# Mutating a minibinder against a bacterial cyclic diguanosine monophosphate-binding protein

Target sequence: MTERRRFSRIIYQAPALIEQGDSVMQATIQDLSLHGLRLQTEDAKSLDLSLPVEVGFSFTQSEQVVQLRASIVLITGNEIRLKINNIDLESISQLKRFIELNVGNDELLHRELEHLANLGEE

Starting binder: SLLSKEELRTLGLSVISIAVTYVIAARRKNGGTVTREDREDFIENLREEAKDFLSEKHIQRMIEFFERLV

A model of the two together, with the target as the first chain:
């Protein structure tokens, strides 16, 4: 059943960008979980299933907030199912800057962000 | 938890990404705010998805991050 993931109720159809090599395409998020994403795009045919993609959450017209490195599990028509592989440190730095500029500068928030970014190190 | 250090790091980073995305989307939908209903919804979904493979300590850190973000 397609209604198992409650994150999708708020995130459904949020804009995203998919990048693979020199290709950049617009997509909408259909579902999001701790381990993966399901997206819609009219340009799914141009993707090479054997290569990784980067997915950016595009919430402003001028910048992306987060990039995920993902592998393609399946493409069906315009639907793409991705497995999240990692998020690099450059994306975390950009995320901290976005939070500081748009949400607020809070020392406790930054501390908890650092704890989550290093969760396996405790 | 049966997760490796690398898997835990990836989950921590994923939660950061999901939480930020959720807050921005909720604010856009609700005219600049994250409603109590949406906050409770996020926390319930996080617990439900993570309960079988993350410790309560890890889940609580994720919730605390989210609550400071809103």
């Amino acid at each position: 059943m397609t209604e198992r993931r409650r994150f999708s109720r708020i995130i459904y159809q949020a804009p995203a960008l998919i990048e693979q090599g020199d290709s950049v395409m617009q997509a909408t998020i259909q579902d999001l979980s701790l381990h993966g994403l399901r997206l819609q795009t009219e340009d799914a045919k141009s993707l090479d299933l054997s290569l990784p993609v980067e997915v950016g959450f595009s919430f402003t017209q001028s910048e992306q907030v987060v990039q995920l490195r993902a592998s393609i599990v399946l493409i069906t028509g315009n639907e793409i199912r991705l497995k999240i592989n990692n998020i690099d440190l450059e994306s975390i730095s950009q995320l901290k800057r976005f939070i500081e500029l748009n949400v607020g500068n809070d020392e406790l928030l930054h501390r908890e962000l650092e704890h989550l970014a290093n969760l396996g190190e405790e | 938890s049966l997760l490796s250090k690398e898997e835990l790091r990836t989950l921590g980073l994923s939660v950061i990404s999901i939480a930020v995305t959720y807050v921005i989307a909720a604010r856009r939908k609700n005219g600049g705010t994250v409603t109590r209903e949406d906050r409770e919804d996020f926390i319930e979904n996080l617990r439900e998805e993570a309960k079988d493979f993350l410790s309560e300590k890890h889940i609580q850190r994720m919730i605390e991050f989210f609550e400071r973000l809103v």

The three-helix binder lay against nonpolar residues of the target's helices, including L95, F98, I99 and L116, and against loops carrying F7, I10, L34 and F59. Target R6, E112, E121 and E122 offered charged partners.

All structures and binding effects described here were predicted by computation, not measured. Each round mutated the incumbent, the best binder so far.

## Round 1: T10→I and T21→A

Binder T10 grazed target I84, N85 and N86, while T21 rested on target I11 and F59. Predicted affinity held level, and the start remained the incumbent. The isoleucine met target N86 and the alanine target F57 and F59, suggesting that neither threonine was essential.

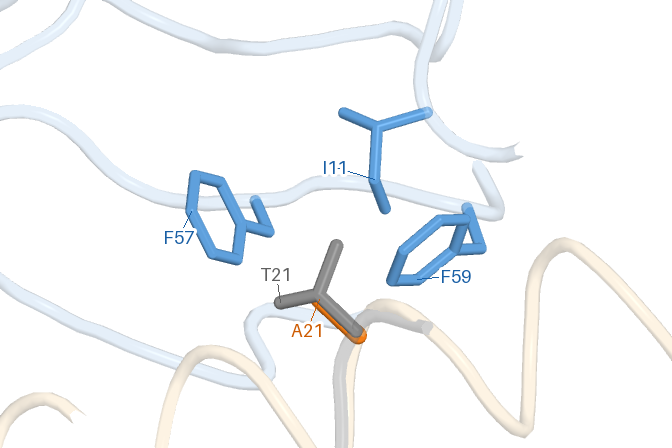
T21→A, with the old side chain gray, the new one orange, and target I11, F57 and F59 blue. The close-ups each come from a single predicted structure, whose polar contacts are dashed; only those that persist from model to model count as bonds in the text.

## Round 2: Y22→T and F53→L

Binder Y22 covered target F7, I10 and I11, and F53 touched target H35. The pair left predicted affinity about the same and was dropped. Leucine still reached target H35, while threonine made little contact, so both rings seemed dispensable.

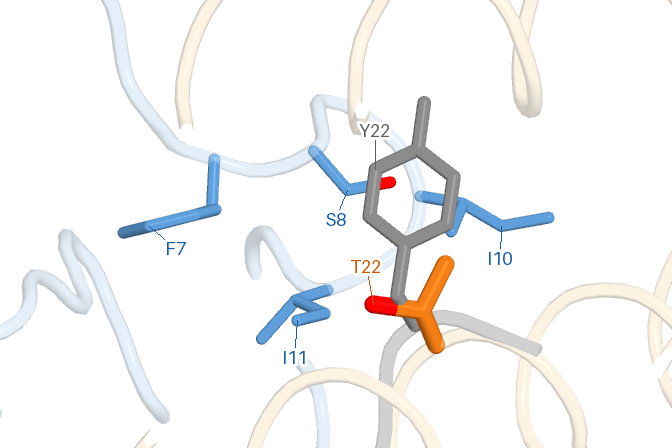
Y22→T beside target F7, S8, I10 and I11.

## Round 3: S17→I

Binder S17, in helix 1, scarcely reached target F57, V66, L68 and I87. Predicted affinity was far higher, and the variant became the incumbent. Isoleucine nestled against target F57, F59, V66 and L95, probably filling a hydrophobic hollow that the small, polar serine had left open.

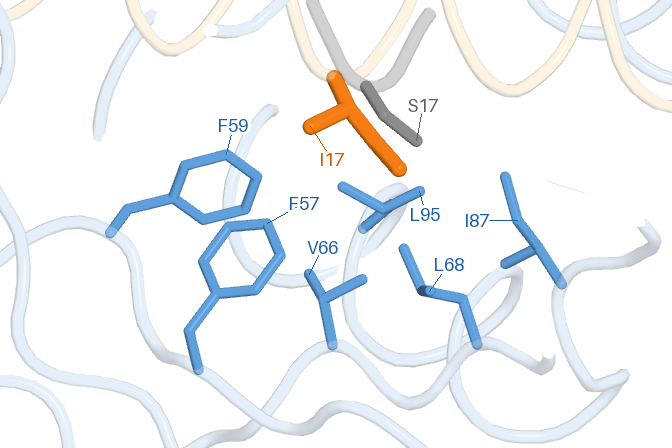
S17→I among target F57, F59, V66, L68, I87 and L95.

## Round 4: S14→L and R68→L

Binder S14 brushed target I84 and I87, and R68 lay along target L108 and L109. With predicted affinity essentially unchanged, the incumbent stayed. Binder L14 engaged both isoleucines, and binder L68 kept the arginine's partners and added target E112. The extra packing brought no evident benefit.

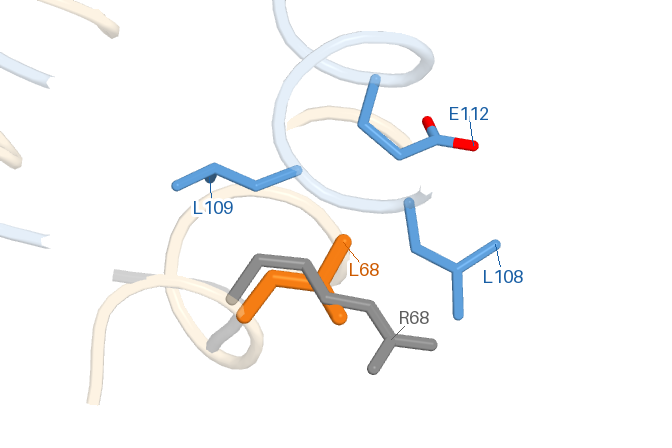
R68→L near target L108, L109 and E112.

## Round 5: I18→L and E49→Y

Binder I18 contacted target F7, L32, S33 and L34, while E49 touched target F7 and L34 and hydrogen-bonded to the latter's backbone. Predicted affinity was lower, and both mutations were discarded. Leucine kept the same partners, but tyrosine retained only target F7, pointing to the lost hydrogen bond as a possible cause.

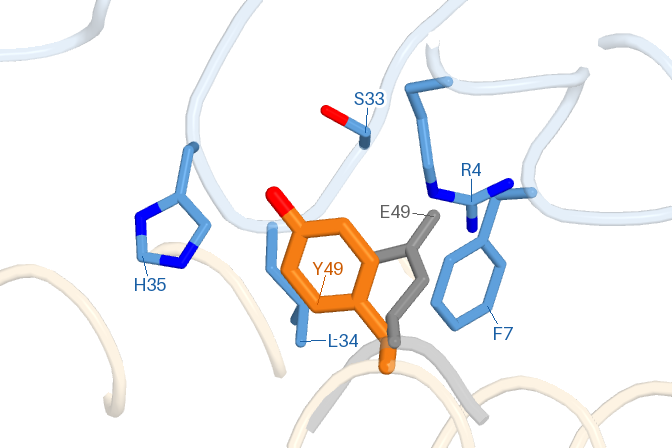
E49→Y near target F7, S33, L34 and H35.

## Round 6: L8→F and A50→P

Binder L8 sat against target L119 and G120, and A50 skimmed target L34. The variant had far lower predicted affinity and was rejected. Phenylalanine preserved the leucine's contacts, and proline only grazed target H35. Lacking a backbone amide hydrogen, proline may have disturbed binder helix 2.

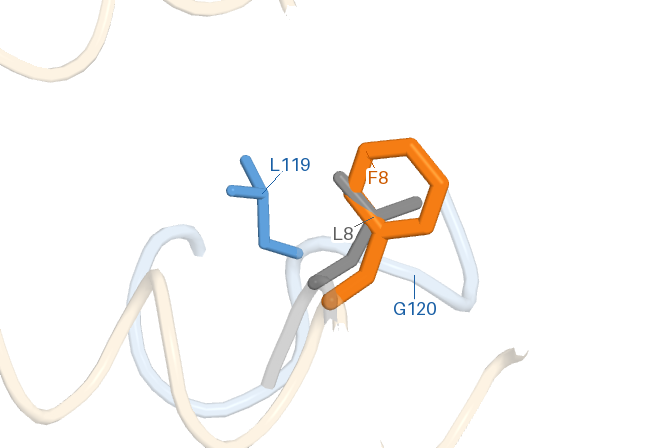
L8→F against target L119 and G120.

## Round 7: L11→F and A50→M

Binder L11 leaned on target L34, which binder A50 hardly reached. Predicted affinity came out far lower, so the incumbent stood. Phenylalanine met target H35 instead, while methionine took up target L34. Two larger side chains may have crowded this loop.

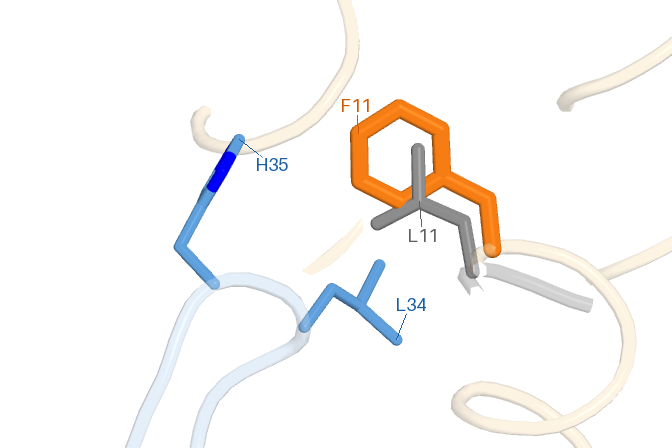
L11→F beside target L34 and H35.

## Round 8: E49→W and E64→Q

Binder E49 touched target F7 and bonded to the backbone of target L34, while E64 faced the like charge of target E112. The pair gave far lower predicted affinity and was dropped. Tryptophan contacted target F7 and L32, bonding to the L32 backbone, and glutamine brushed target E112. Since easing repulsion should help, the bulky tryptophan was the likelier cause.

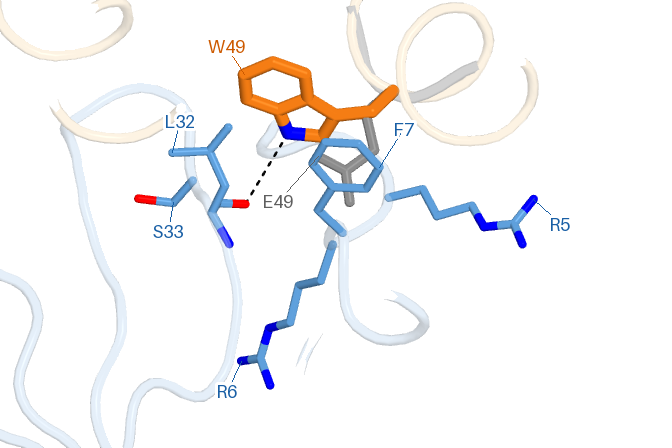
E49→W near target F7, L32 and S33, with the old binder laid onto the new pose.

## Round 9: I18→W and E64→K

Binder I18 lay on target F7, L32, S33 and L34, and E64 still sat near target E112. Predicted affinity was higher, and both mutations entered the incumbent. Tryptophan covered target L32, S33 and L34 and hydrogen-bonded to the L32 backbone. Lysine replaced repulsion with a salt bridge to target E112. Either could have supplied the gain.

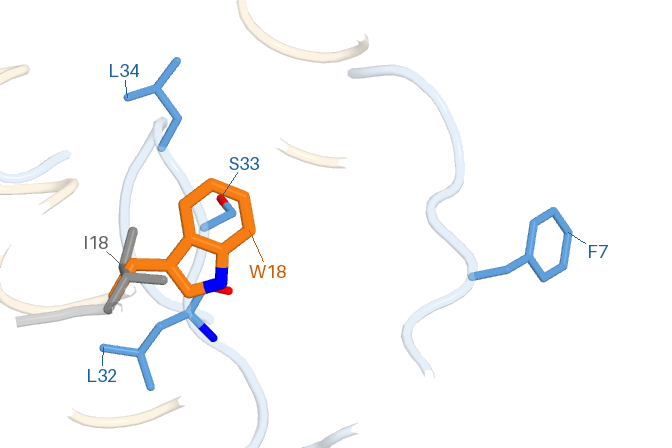
I18→W against target F7, L32, S33 and L34.

## Round 10: L8→F and W18→M

Binder L8 touched target L119 and G120, and W18 held its bond to target L32. Lower predicted affinity ruled this variant out. Both replacements kept their packing partners, but methionine could not donate the hydrogen bond. That loss may have mattered, though the phenylalanine could also have contributed.

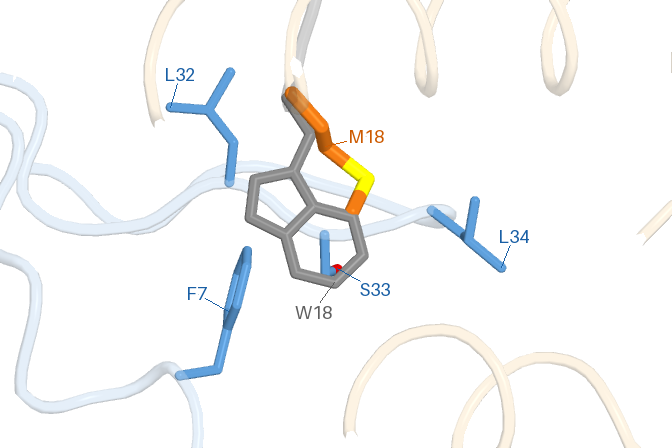
W18→M beside target F7, L32, S33 and L34.

## Round 11: L8→A and L11→V

Binder L8 rested on target L119 and G120, and L11 on target L34. Predicted affinity hardly moved, and the leucines stayed. Alanine still reached target L119 and valine target L34, suggesting that smaller side chains sufficed.

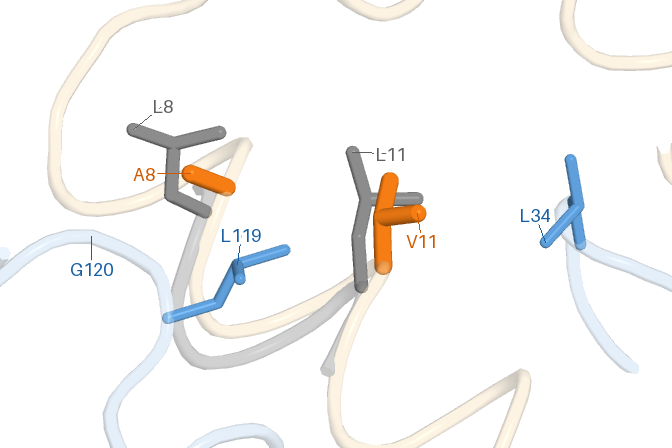
L8→A and L11→V with target L34, L119 and G120.

## Round 12: V15→W and R28→H

Binder V15 contacted target L116, while R28 skirted target Y12, Q13 and T60. Predicted affinity was lower, and neither mutation was kept. Tryptophan spanned target L34, E112 and L116, hydrogen-bonding to E112, and histidine met target T60. Helix 1 lost contact with target A117 and G120, perhaps displaced by the large ring.

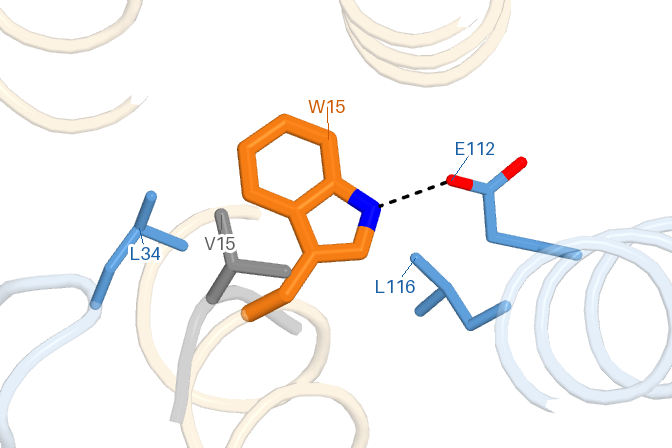
V15→W among target L34, E112 and L116.

## Round 13: T21→Y

Binder T21 now touched target Y12, L32 and F59. No appreciable change in predicted affinity followed, so threonine remained. Tyrosine kept those partners, added target I29 and bonded to the backbone of target Y12. These richer contacts did not explain the flat result.

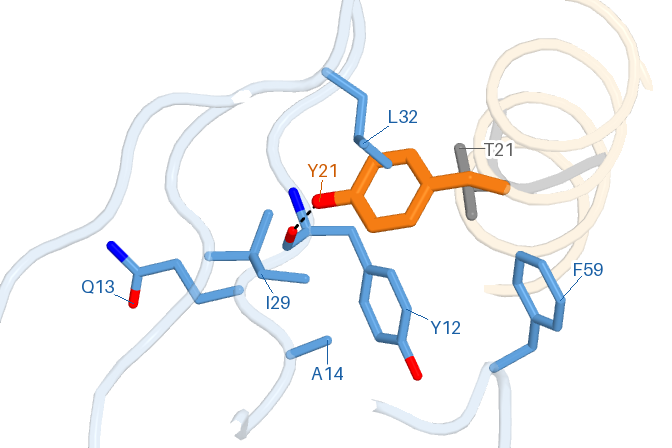
T21→Y among target Y12, I29, L32 and F59.

## Round 14: D41→E and K57→N

Binder D41 lay against target S8 and R9, bonding to the latter's backbone, while K57 grazed target E122. Predicted affinity was similar, leaving the incumbent in place. Glutamate preserved that bond and added one to target S8. Asparagine made no lasting contact, but the lysine had apparently contributed little.

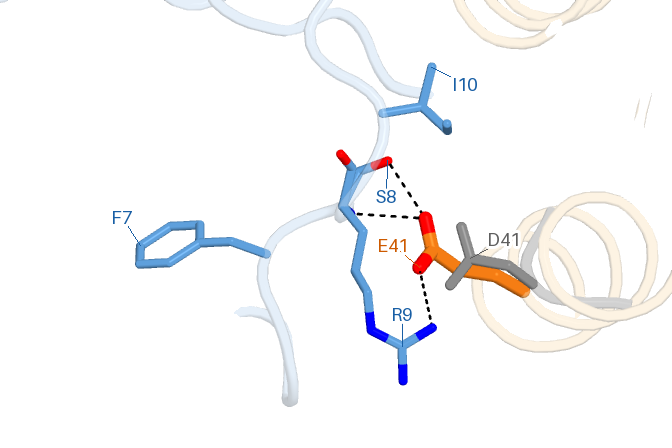
D41→E beside target F7, S8, R9 and I10.

## Round 15: R28→H and D38→G

Binder R28 lightly touched target Y12, Q13 and T60, while D38 formed a salt bridge with target R9 and met target I10. The variant roughly matched the incumbent's predicted affinity and was set aside. Neither replacement held a steady contact, which suggested that this salt bridge was expendable.

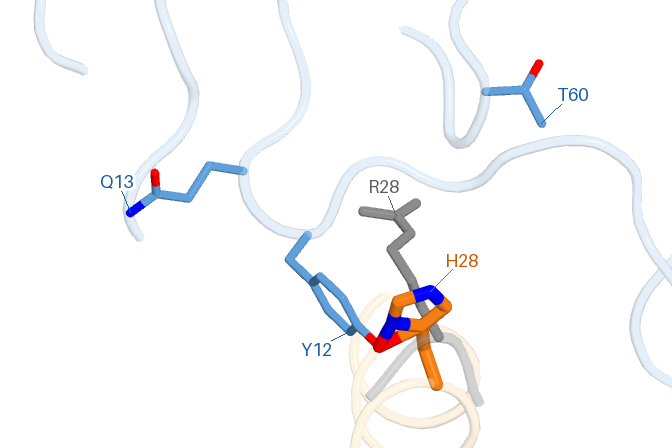
R28→H near target Y12, Q13 and T60.

## Round 16: S14→V and L69→F

Binder S14 barely reached target S33, L34 and I84, and L69 contacted target I99, V103 and L109. Higher predicted affinity made this the new incumbent. Valine settled against target L34 and I84, and phenylalanine against target I99 and V103. A closer nonpolar fit at either position was plausible, but neither was tested alone.

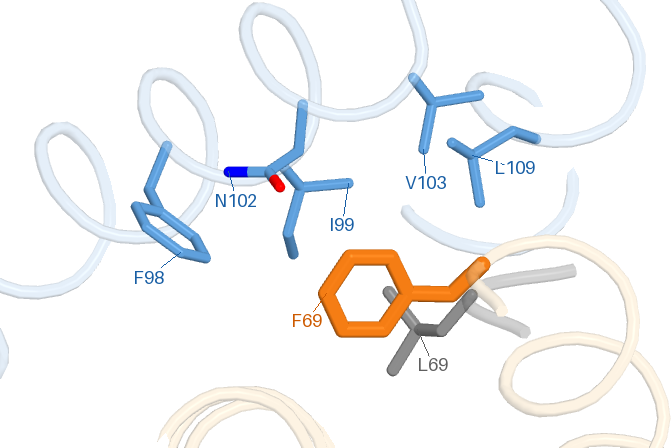
L69→F among target F98, I99, N102, V103 and L109.

## Round 17: D41→Q and M62→E

Binder D41 hydrogen-bonded to target S8 and the backbone of target R9, and M62 rested on target L116. Predicted affinity was far lower, and the pair was rejected. Glutamine lost hold of the loop, while glutamate traded a nonpolar contact for a like charge near target E112. Both changes could have been costly.

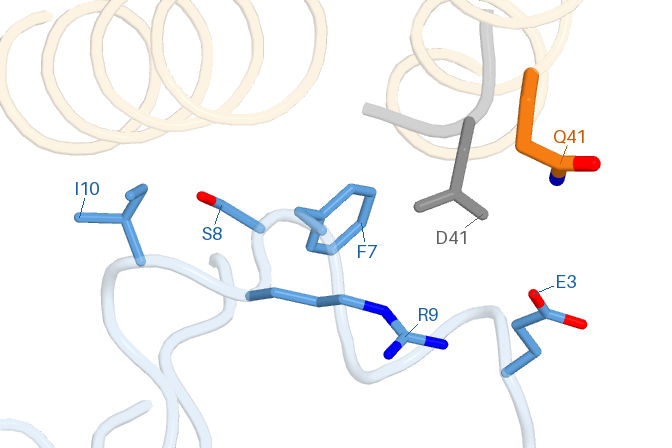
D41→Q near target F7, S8, R9 and I10.

## The final design

The best design came from round 16 and carried S14→V, S17→I, I18→W, E64→K and L69→F. Its predicted affinity was far higher than the start's, and its interface was modelled with confidence.

Final binder: SLLSKEELRTLGLVVIIWAVTYVIAARRKNGGTVTREDREDFIENLREEAKDFLSEKHIQRMIKFFERFV

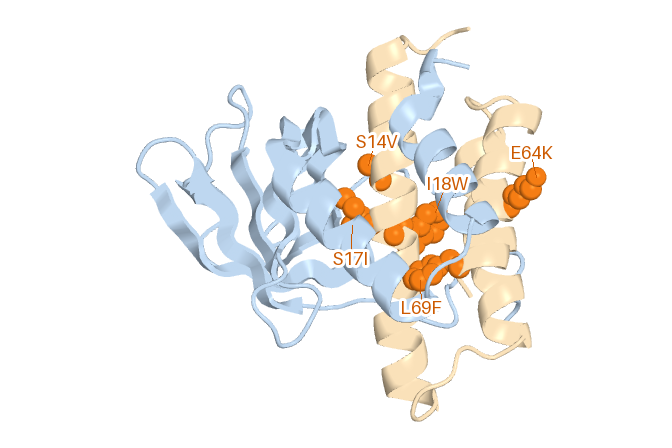
The final complex, with the target pale blue, the binder pale orange, and side chains differing from the start as orange spheres.

## What this target wants from a binder

The predictions favored a nonpolar face on binder helix 1. The clearest case was isoleucine at 17, the only gain traced to a single mutation, which finally sat against target L32, I87 and L95. Binder L13, I16, V20 and I24 extended that face, with M62 and F65 alongside in helix 3. Valine at 14 and phenylalanine at 69 were favored together.

Around this core, the predictions favored matched polar groups. Tryptophan at 18, bonded to the backbone of target L32, was preferred jointly with lysine at 64, opposite target E112. Binder E49 and an acidic residue at 41 supplied hydrogen bonds to the target's loops. Binder positions 10, 21, 22, 38, 53, 57 and 68 tolerated the replacements tried.

The warnings all came from paired mutations, so individual blame remained uncertain. The predictions disfavored aromatic rings at binder positions 8, 11, 15 and 49, proline or methionine at 50, and glutamine at 41 combined with a negative charge at 62.